# An antibody Fv against a Desulfobacteraceae response regulator domain

The target is a response regulatory domain-containing protein from a Desulfobacteraceae bacterium.

Target sequence: MQDRKSGGHTKKILVVDDQRSQLKLMKQMLKKIGYMAVTVDSAEEAEYILRGEESFLMIITDLKMPWLDGLSFCKKAKIIDPNLKIFALSGFLYDFEMNELEDAGFDGIYEKPINKAQLVEMLNVGIEKSKT

Starting Fv: VH: DVQLQESGPSLVKPSQTLSLTCSVTGDSVSRHSWSWIRKFPGNRLEYMGYVYFDGGTEYNPSLKSRISITRDTSKNQYYLDLNSVTTEDTATYYCANGPMEYWGQGTLVTVSA VL: DIVLTQSPATLSVTPGNSVSLSCRASQSIKKHLHWYQQKSHESPRLLIKYADLLESGIPSRFSGSGSGTDFTLSINSVETEDFGMYFCQQTKNKVATFGGGTKLEIK

The predicted pose of the binder on its target:
């Protein structure tokens, strides 16, 4: 009998941010709490990955990015997979209304800089929403 | 269903400022980013620049001393100003959303005495 | 200062045949390369984004390939509505650049 733990669980997080230093920080923070980050420096690359075969536990994305912004990316990602859990992590939240971000399909919204406790909270929210 | 439409003069004299308006429907100019592109005679396309949802801009370095892209969120419009034009600025001007998925119809602007 | 060089400048083809259009970048742009079609008196139309991702509503006879500096747009079994200009575009940096275009015309 196949063990379901070995075949069905993923700890991969897609992290989208045009700033390389932010990608490095998030990769390190996630690794320390037991998650593997797949990092991309553009929303276009993130969309490409989501249209492929790779699955993710959740996505963490910035809002202000060149060409395709995080708000537009979230809308596209939810069309690709309505069940995908997507979190905003941005220094520009004051430029957005909270209902606007929720209407785009974000499952949670966090301001930079994020600490370990907030990151764990974000992950727990994403895991709980995936069970419903 | 995003739609964009350019408007402004079709003729501008050398040394003047070329000013164009892009009217947007089906999306908000206060969100995303918004681009200007031009097509010269001879089918050469040139990216001119864009404005972010926070009002920040990125310009083609070849135009940086002459170009300004601004917006009016209350009218759902954004604008191109190109200063000190010459006959070399004769082109069809397009507005488009940031990733250039949706384009306006284009407007021909001739720079001539 | 990323330069995109398209070849050939003009490509004559009989409908039903397949063609490939080339775009070469002066430095690596990874997969940040997009393809546009422009017919006479129309605005550019996005066909392929991120080198090989077909845009919604574009016929499956169009495909893209490549990464780094060498990119190809392929049209399998060209149809009469496919004739026109084709441009590649890069968005690796904050300012996009376009190739010089390839004119696809009836032979």
């Amino acid at each position: 009998m196949q063990d379901r733990k070995s075949g069905g669980h993923t700890k991969k997080i897609l992290v989208v941010d045009d700033q390389r230093s932010q990608l490095k920080l998030m990769k390190q923070m996630l690794k320390k709490i037991g998650y593997m980050a797949v990092t991309v420096d553009s929303a276009e690359e993130a969309e490409y990955i989501l249209r492929g075969e790779e699955s993710f536990l959740m996505i963490i994305t910035d809002l202000k990015m060149p060409w395709l912004d995080g708000l537009s990316f979230c809308k596209k990602a939810k069309i690709i997979d309505p069940n995908l859990k997507i979190f905003a992590l941005s220094g520009f939240l004051y430029d957005f209304e909270m209902n606007e971000l929720e209407d785009a399909g974000f499952d949670g919204i966090y301001e930079k800089p994020i600490n370990k406790a907030q990151l764990v909270e974000m992950l727990n929210v994403g895991i709980e929403k995936s069970k419903t | 269903d995003v739609q964009l439409q350019e408007s402004g003069p079709s003729l501008v004299k050398p040394s003047q400022t070329l000013s164009l308006t892009c009217s947007v429907t089906g999306d908000s100019v206060s969100r995303h980013s918004w681009s200007w592109i031009r097509k010269f005679p001879g089918n050469r396309l040139e990216y001119m620049g864009y404005v972010y949802f926070d009002g920040g801009t990125e310009y083609n370095p070849s135009l940086k001393s002459r170009i300004s892209i601004t917006r009016d969120t209350s009218k759902n419009q954004y604008y191109l100003d190109l200063n000190s034009v010459t006959t070399e600025d004769t082109a069809t001007y397009y507005c488009a959303n940031g990733p250039m998925e949706y384009w306006g119809q284009g407007t021909l602007v001739t720079v001539s005495a | 200062d990323i330069v995109l060089t398209q070849s050939p400048a003009t490509l004559s083809v009989t409908p039903g045949n397949s063609v490939s259009l080339s775009c070469r970048a002066s430095q690596s742009i990874k997969k940040h390369l997009h393809w546009y079609q422009q017919k006479s008196h129309e605005s550019p139309r996005l066909l392929i984004k991120y080198a090989d991702l077909l845009e919604s509503g574009i016929p499956s006879r169009f495909s893209g390939s490549g990464s780094g500096t060498d990119f190809t747009l392929s049209i399998n079994s060209v149809e009469t509505e496919d004739f026109g200009m084709y441009f590649c575009q890069q968005t690796k940096n904050k300012v996009a650049t376009f190739g010089g275009g390839t004119k696809l015309e009836i032979k």

The site spans a helical face from E44 to R51, the L63–D69 loop with the helix that follows, and the region from F92 to E100. Binder residues carry HC (heavy chain) or LC (light chain), numbered sequentially along each chain; all others are the target's. All structures and binding effects here are computed, not measured.

## The heavy-chain loops and the helical face

The first candidate combines HC R31→N and HC G98→Y, and predicted binding gets much worse. Originally, HC R31 lies against L71 and forms a salt bridge with E100, while HC G98 grazes W67. The variant has no reliable pose, so its contacts cannot explain the loss.

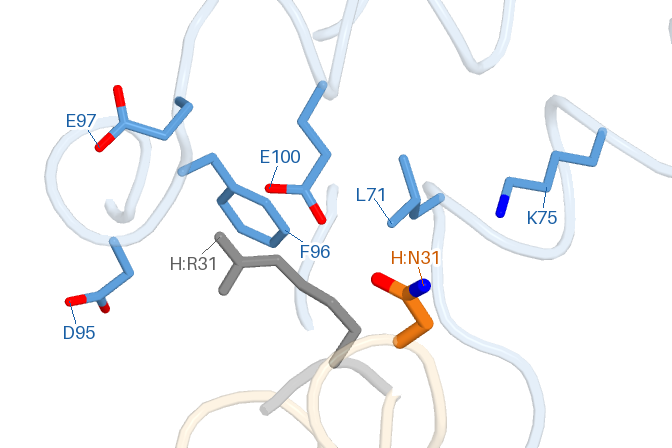
HC R31→N, overlaid on the earlier pose near L71 and E100, with the old side chain gray, the new one orange and target residues blue. Throughout, dashed lines are the polar contacts of just the one model drawn; the description keeps to bonds found in a majority of the models.

What happens with HC Y50→F and HC Y52→D is that predicted binding falls sharply. HC F50 does not maintain the tyrosine's contact with W67. HC D52 only brushes K64, where a ring had rested against K64 and M65, so lost packing along this loop is a plausible cause.

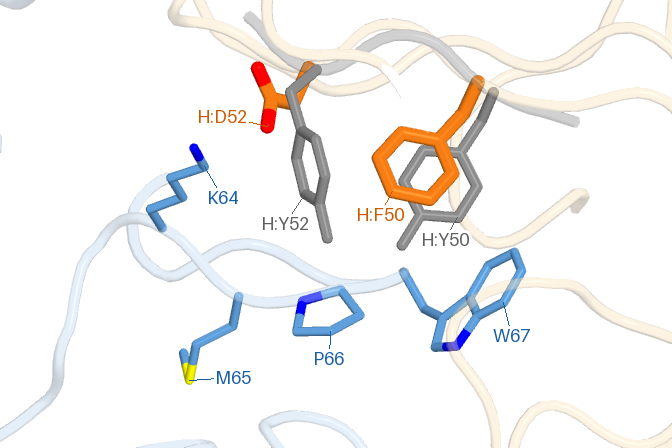
HC Y50→F and HC Y52→D beside K64, M65, P66 and W67.

With HC R31→S and LC K31→R, affinity is estimated to be higher than that of the starting design. The serine trades the E100 salt bridge and L71 contact for a hydrogen bond to E100. The arginine stays against Y48 and adds a hydrogen bond to it. Either could account for the gain, and both enter the working design.

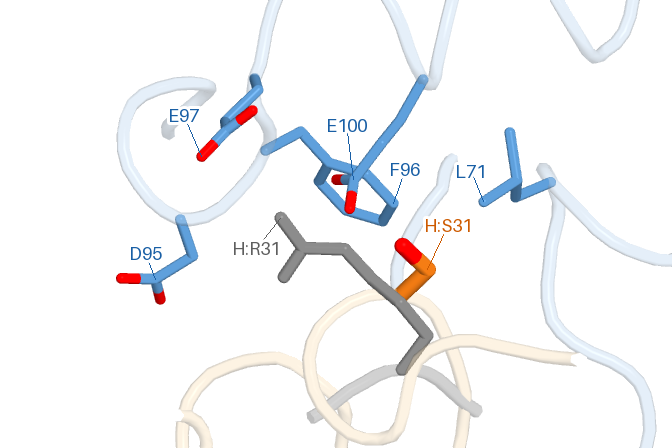
HC R31→S near L71, F96 and E100.

The candidate with LC Y50→V and LC D52→G seems, as modelled, to bind about as strongly as the working design. Valine retains E44 and Y48 but loses E45, and glycine gives up the hydrogen bond to Y48. A new bond from LC H32 to D41 may compensate. Neither edit is kept.

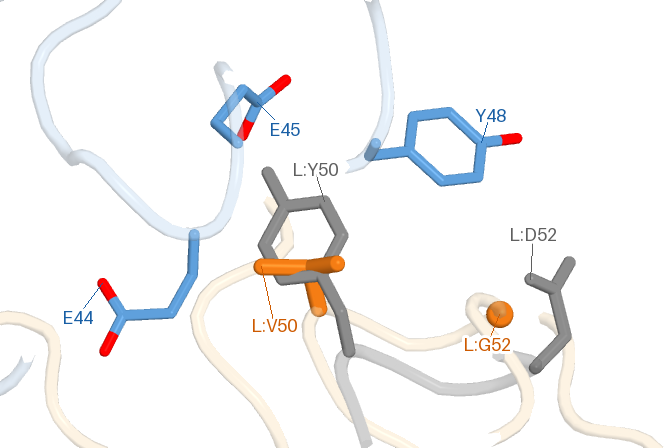
LC Y50→V and LC D52→G facing E44, E45 and Y48.

For HC S31→M and HC D54→A, predicted binding gets worse. Methionine replaces the hydrogen bond to E100 with packing against L71, F96 and E100. Alanine touches D95 but cannot form the aspartate's salt bridge with K64. The added nonpolar contact apparently does not repay the lost polar ones.

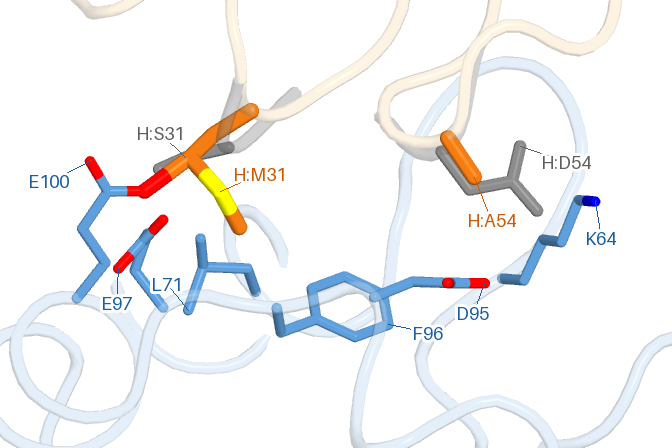
HC S31→M and HC D54→A near K64, L71, D95 and E100.

Under HC S31→R and HC H32→S, computed binding stays put. The arginine contacts E100 but sits near the similarly charged K75, and the serine loses the histidine's hold on L71 and S72. The contacts do not explain why this costs so little. The working design is unchanged.

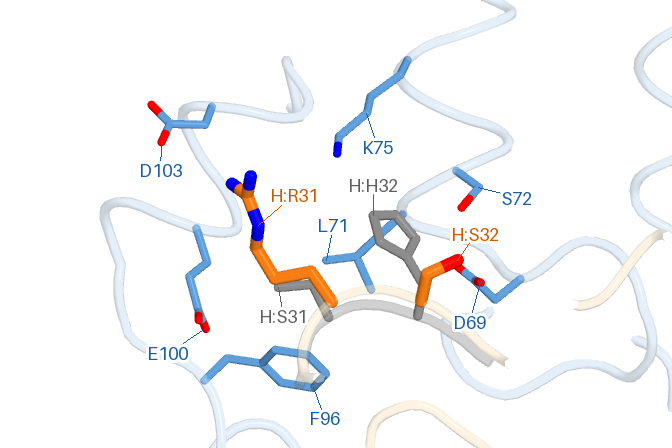
HC S31→R and HC H32→S near L71, S72, K75 and E100.

The affinity of the HC F53→L, LC V95→I candidate is estimated to be close to that of the working design. Leucine keeps L63 and F96, loses K64 and reaches D69, L71 and F92, suggesting that this largely hydrophobic patch accepts an aliphatic group too. LC I95, like the valine, only skims W67. The pair is not adopted.

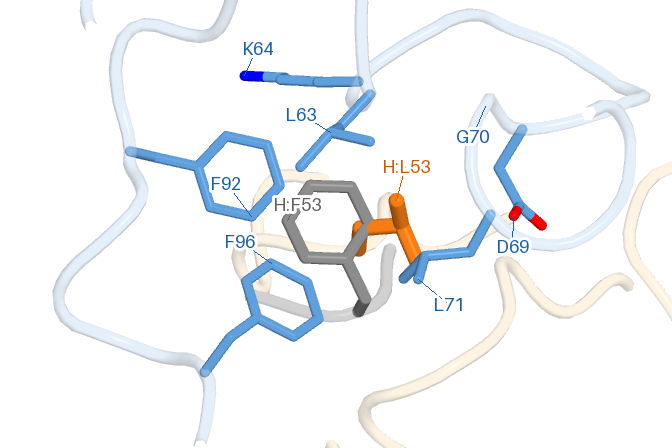
HC F53→L among L63, L71, F92 and F96.

## The loop around W67

With HC H32→G and HC Y50→K, the model suggests stronger binding than for the working design. Glycine gives up the histidine's packing and its hydrogen bond to S72, while lysine keeps W67 but loses P66. Nearby, HC S31 switches from E100 to hydrogen bonds with K75, and HC S33 bonds to D69. Removing the histidine may let CDR-H1 settle differently, although the edits are not tested apart. Both are carried forward.

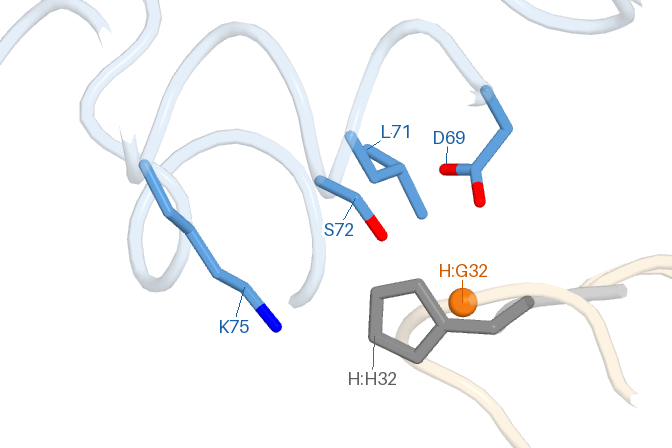
HC H32→G beside D69, L71, S72 and K75.

When it comes to HC G56→D, HC P99→A and LC V95→I, predicted binding gets better. Where glycine made little contact, HC D56 forms a salt bridge with K64 and rests against Y94. HC A99 exchanges packing against W67 for a backbone-to-backbone hydrogen bond with it and contact with L68; proline has no amide hydrogen to donate. LC I95 remains marginal, so the heavy-chain edits are the likelier contributors. All three join the working design.

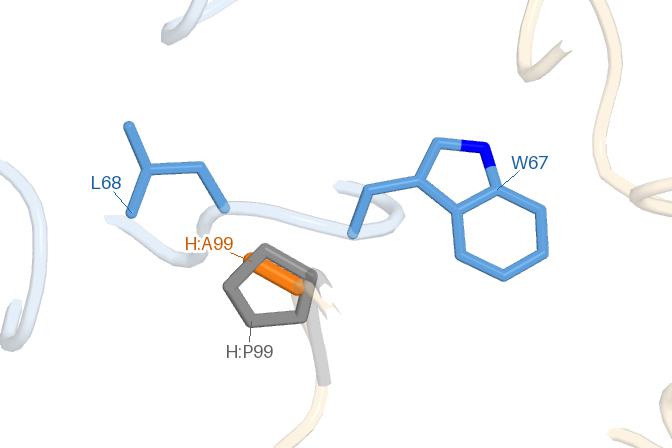
HC P99→A beside W67 and L68.

The effect of HC F53→A, HC A99→S and LC Y50→F is that predicted binding goes down. HC F53 lies among L63, K64, D69, L71, L93 and F96, of which alanine retains only F96. HC S99 keeps the W67 backbone bond but loses L68, and LC F50 lacks the hydroxyl that bonded to E45. The vacated hydrophobic patch may be the largest cost.

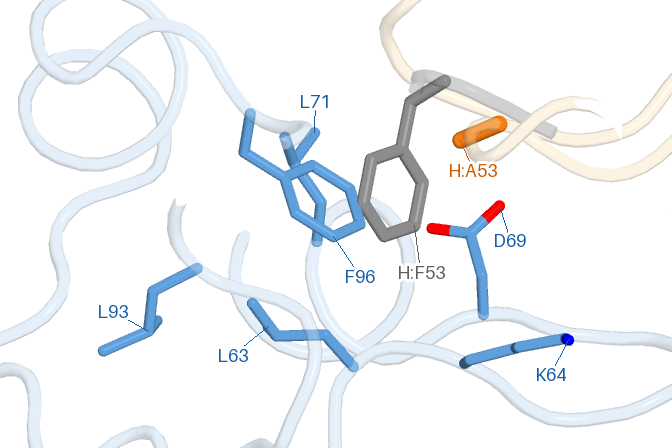
HC F53→A among L63, K64, L71, L93 and F96.

## The K64 and K75 flanks

For HC D54→N with HC G98→A, estimated affinity is far below that of the working design. HC D54 pairs with K64, lies against L93 and Y94, and bonds to the backbone of Y94 and D95. Asparagine, similar in size but neutral, keeps only the Y94 packing, which suggests that the charge matters. HC A98 scarcely reaches P66 and W67, though its methyl group could disturb the loop.

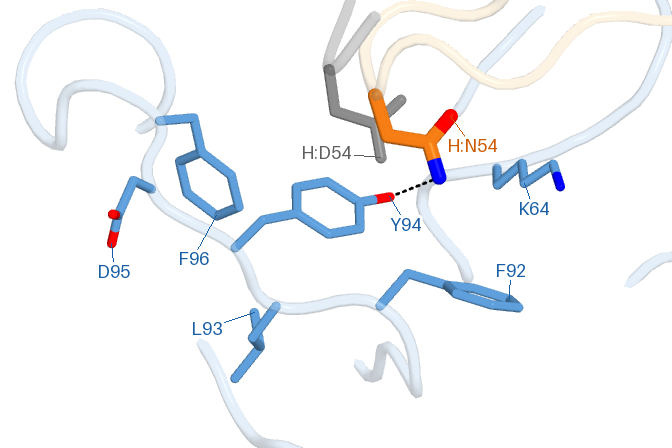
HC D54→N near K64, L93, Y94 and D95.

The candidate carrying HC K50→R, HC F53→Y and HC D54→H appears in the model to bind far less strongly than the working design. Arginine adds contact with P66. Tyrosine bonds to the L63 backbone but loses K64, L93 and F96. Histidine stays against K64 and Y94 without the salt bridge or backbone bonds, and HC R71 loses its salt bridge with D95. This flank seems to loosen as a whole.

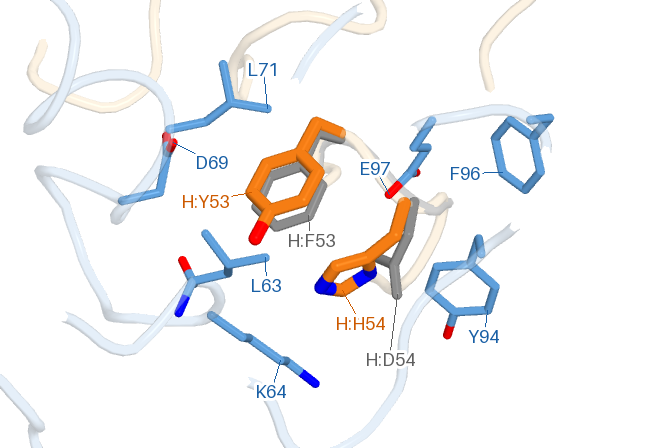
HC F53→Y and HC D54→H near L63, K64, Y94 and F96.

With HC S31→H, HC D54→I and LC D52→M, predicted binding gets much worse. Histidine touches L71 instead of bonding to K75, isoleucine offers only packing against K64 and F92, and methionine stays beside Y48 without a hydrogen bond. Each edit swaps polar pairing for simple contact, and their costs cannot be separated.

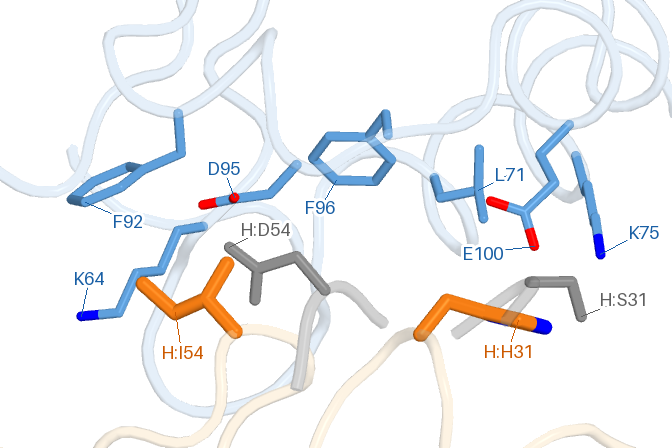
HC S31→H and HC D54→I near K64, L71, K75 and F92.

What follows from HC S31→I and HC A99→P is that computed binding drops steeply. Isoleucine meets L71 but loses the K75 bonds, and neighboring HC S33 lets go of D69. Proline returns to packing against W67, forfeiting the backbone bond and L68. Both loops probably suffer from the missing hydrogen bonds.

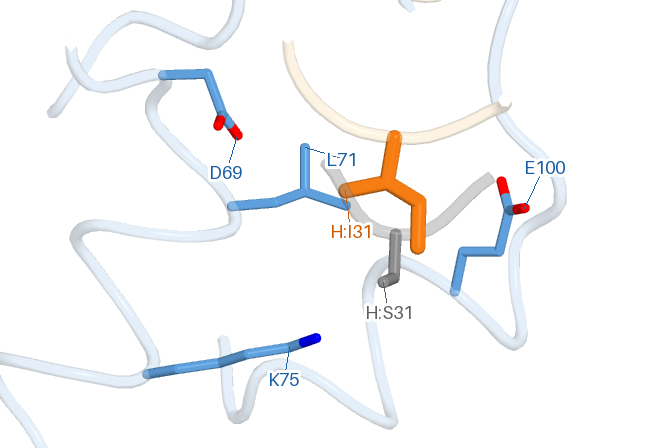
HC S31→I near D69, L71, K75 and E100.

## The acidic helix and the heavy-chain contacts

The affinity of the LC Y50→D, LC I95→G candidate is estimated to be lower than that of the working design. Aspartate replaces a ring spanning E44, E45 and Y48 with a negative charge beside both glutamates, which probably repel it. Glycine has no lasting contact with the target, and HC Y47 and HC K50 stop packing against W67.

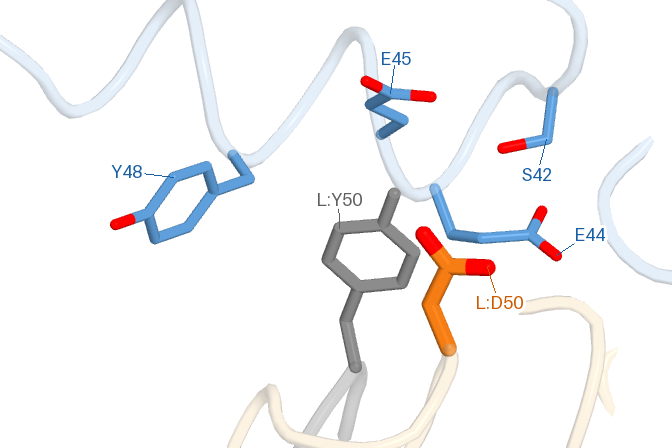
LC Y50→D facing E44, E45 and Y48.

With HC S31→A and LC Y50→W, the Fv seems in the model to bind less strongly than the working design. Alanine lacks the serine hydroxyl and loses the K75 bonds. Tryptophan covers the same residues as tyrosine but makes no hydrogen bond to E45. Similar packing apparently does not offset these losses.

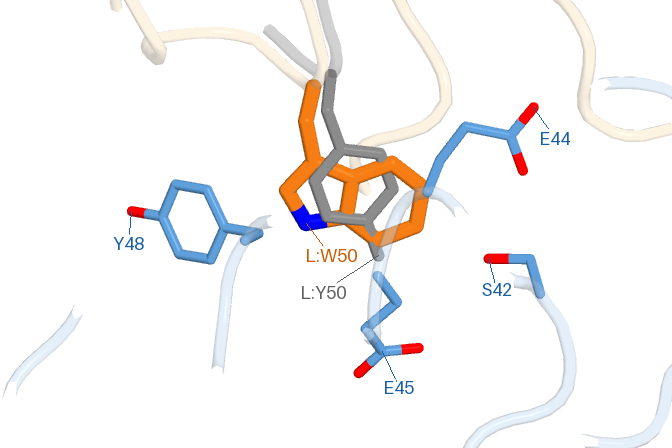
LC Y50→W facing E44, E45 and Y48.

For HC S33→T and HC D54→P, predicted binding gets much worse. Threonine bonds to the P66 backbone rather than to D69. Proline keeps only packing against K64, having neither a carboxylate nor an amide hydrogen. HC D27 also loses its salt bridge with K75, suggesting that the disturbance spreads across both flanks.

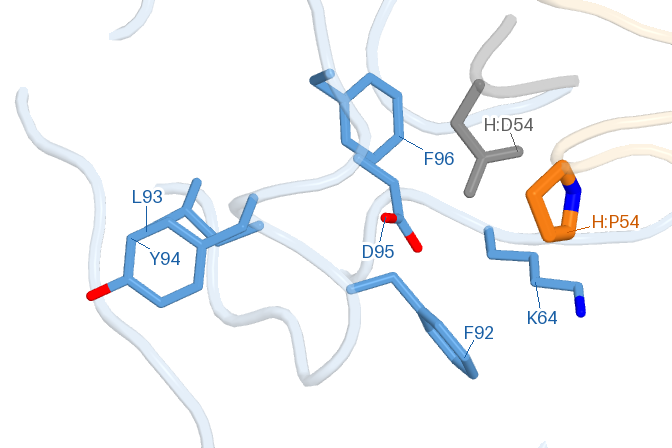
HC D54→P near K64, Y94 and D95.

## The resulting interface

The best design carries HC R31→S, HC H32→G, HC Y50→K, HC G56→D, HC P99→A, LC K31→R and LC V95→I. It has a confidently modelled interface and is predicted to bind far better than the starting Fv.

Final Fv: VH: DVQLQESGPSLVKPSQTLSLTCSVTGDSVSSGSWSWIRKFPGNRLEYMGKVYFDGDTEYNPSLKSRISITRDTSKNQYYLDLNSVTTEDTATYYCANGAMEYWGQGTLVTVSA VL: DIVLTQSPATLSVTPGNSVSLSCRASQSIKRHLHWYQQKSHESPRLLIKYADLLESGIPSRFSGSGSGTDFTLSINSVETEDFGMYFCQQTKNKIATFGGGTKLEIK

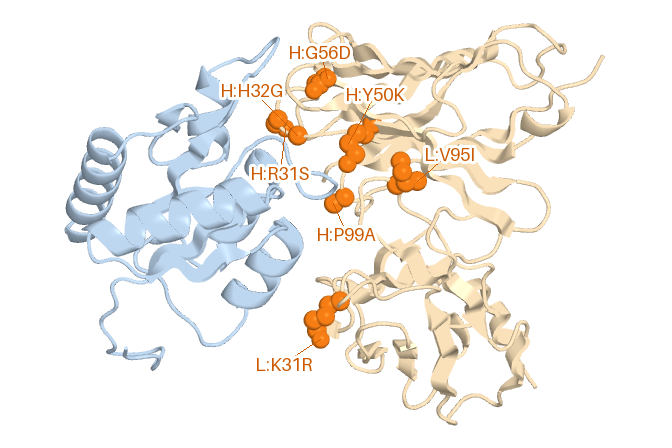
The whole final complex, with the target pale blue, the binder pale orange and side chains that differ from the start as orange spheres.

The predictions favor enclosing W67 with both chains, through HC Y47, HC K50, HC M100, LC T91 and LC A96, with a backbone hydrogen bond from a non-proline residue such as HC A99. Beside K64, they favor aspartates at HC 54 and HC 56. The patch around L63, L71 and F96 suits a substantial hydrophobic side chain at HC 53, either phenylalanine or, in the earlier setting, leucine.

In CDR-H1, the favored arrangement is small: HC S31 and HC S33 bond to K75 and D69 on either side of HC G32. On the helical face, LC R31 and LC D52 bond to Y48, while LC Y50 bonds to E45, although valine there was tolerated before that bond was established.

The predictions argue against replacing HC D54, since every candidate that does so fares worse. They also caution against enlarging HC G98, removing the HC Y52 ring, giving up the K75 bonds at HC 31, or placing an acid at LC 50. Because every candidate combines edits, these preferences remain inferences about individual positions.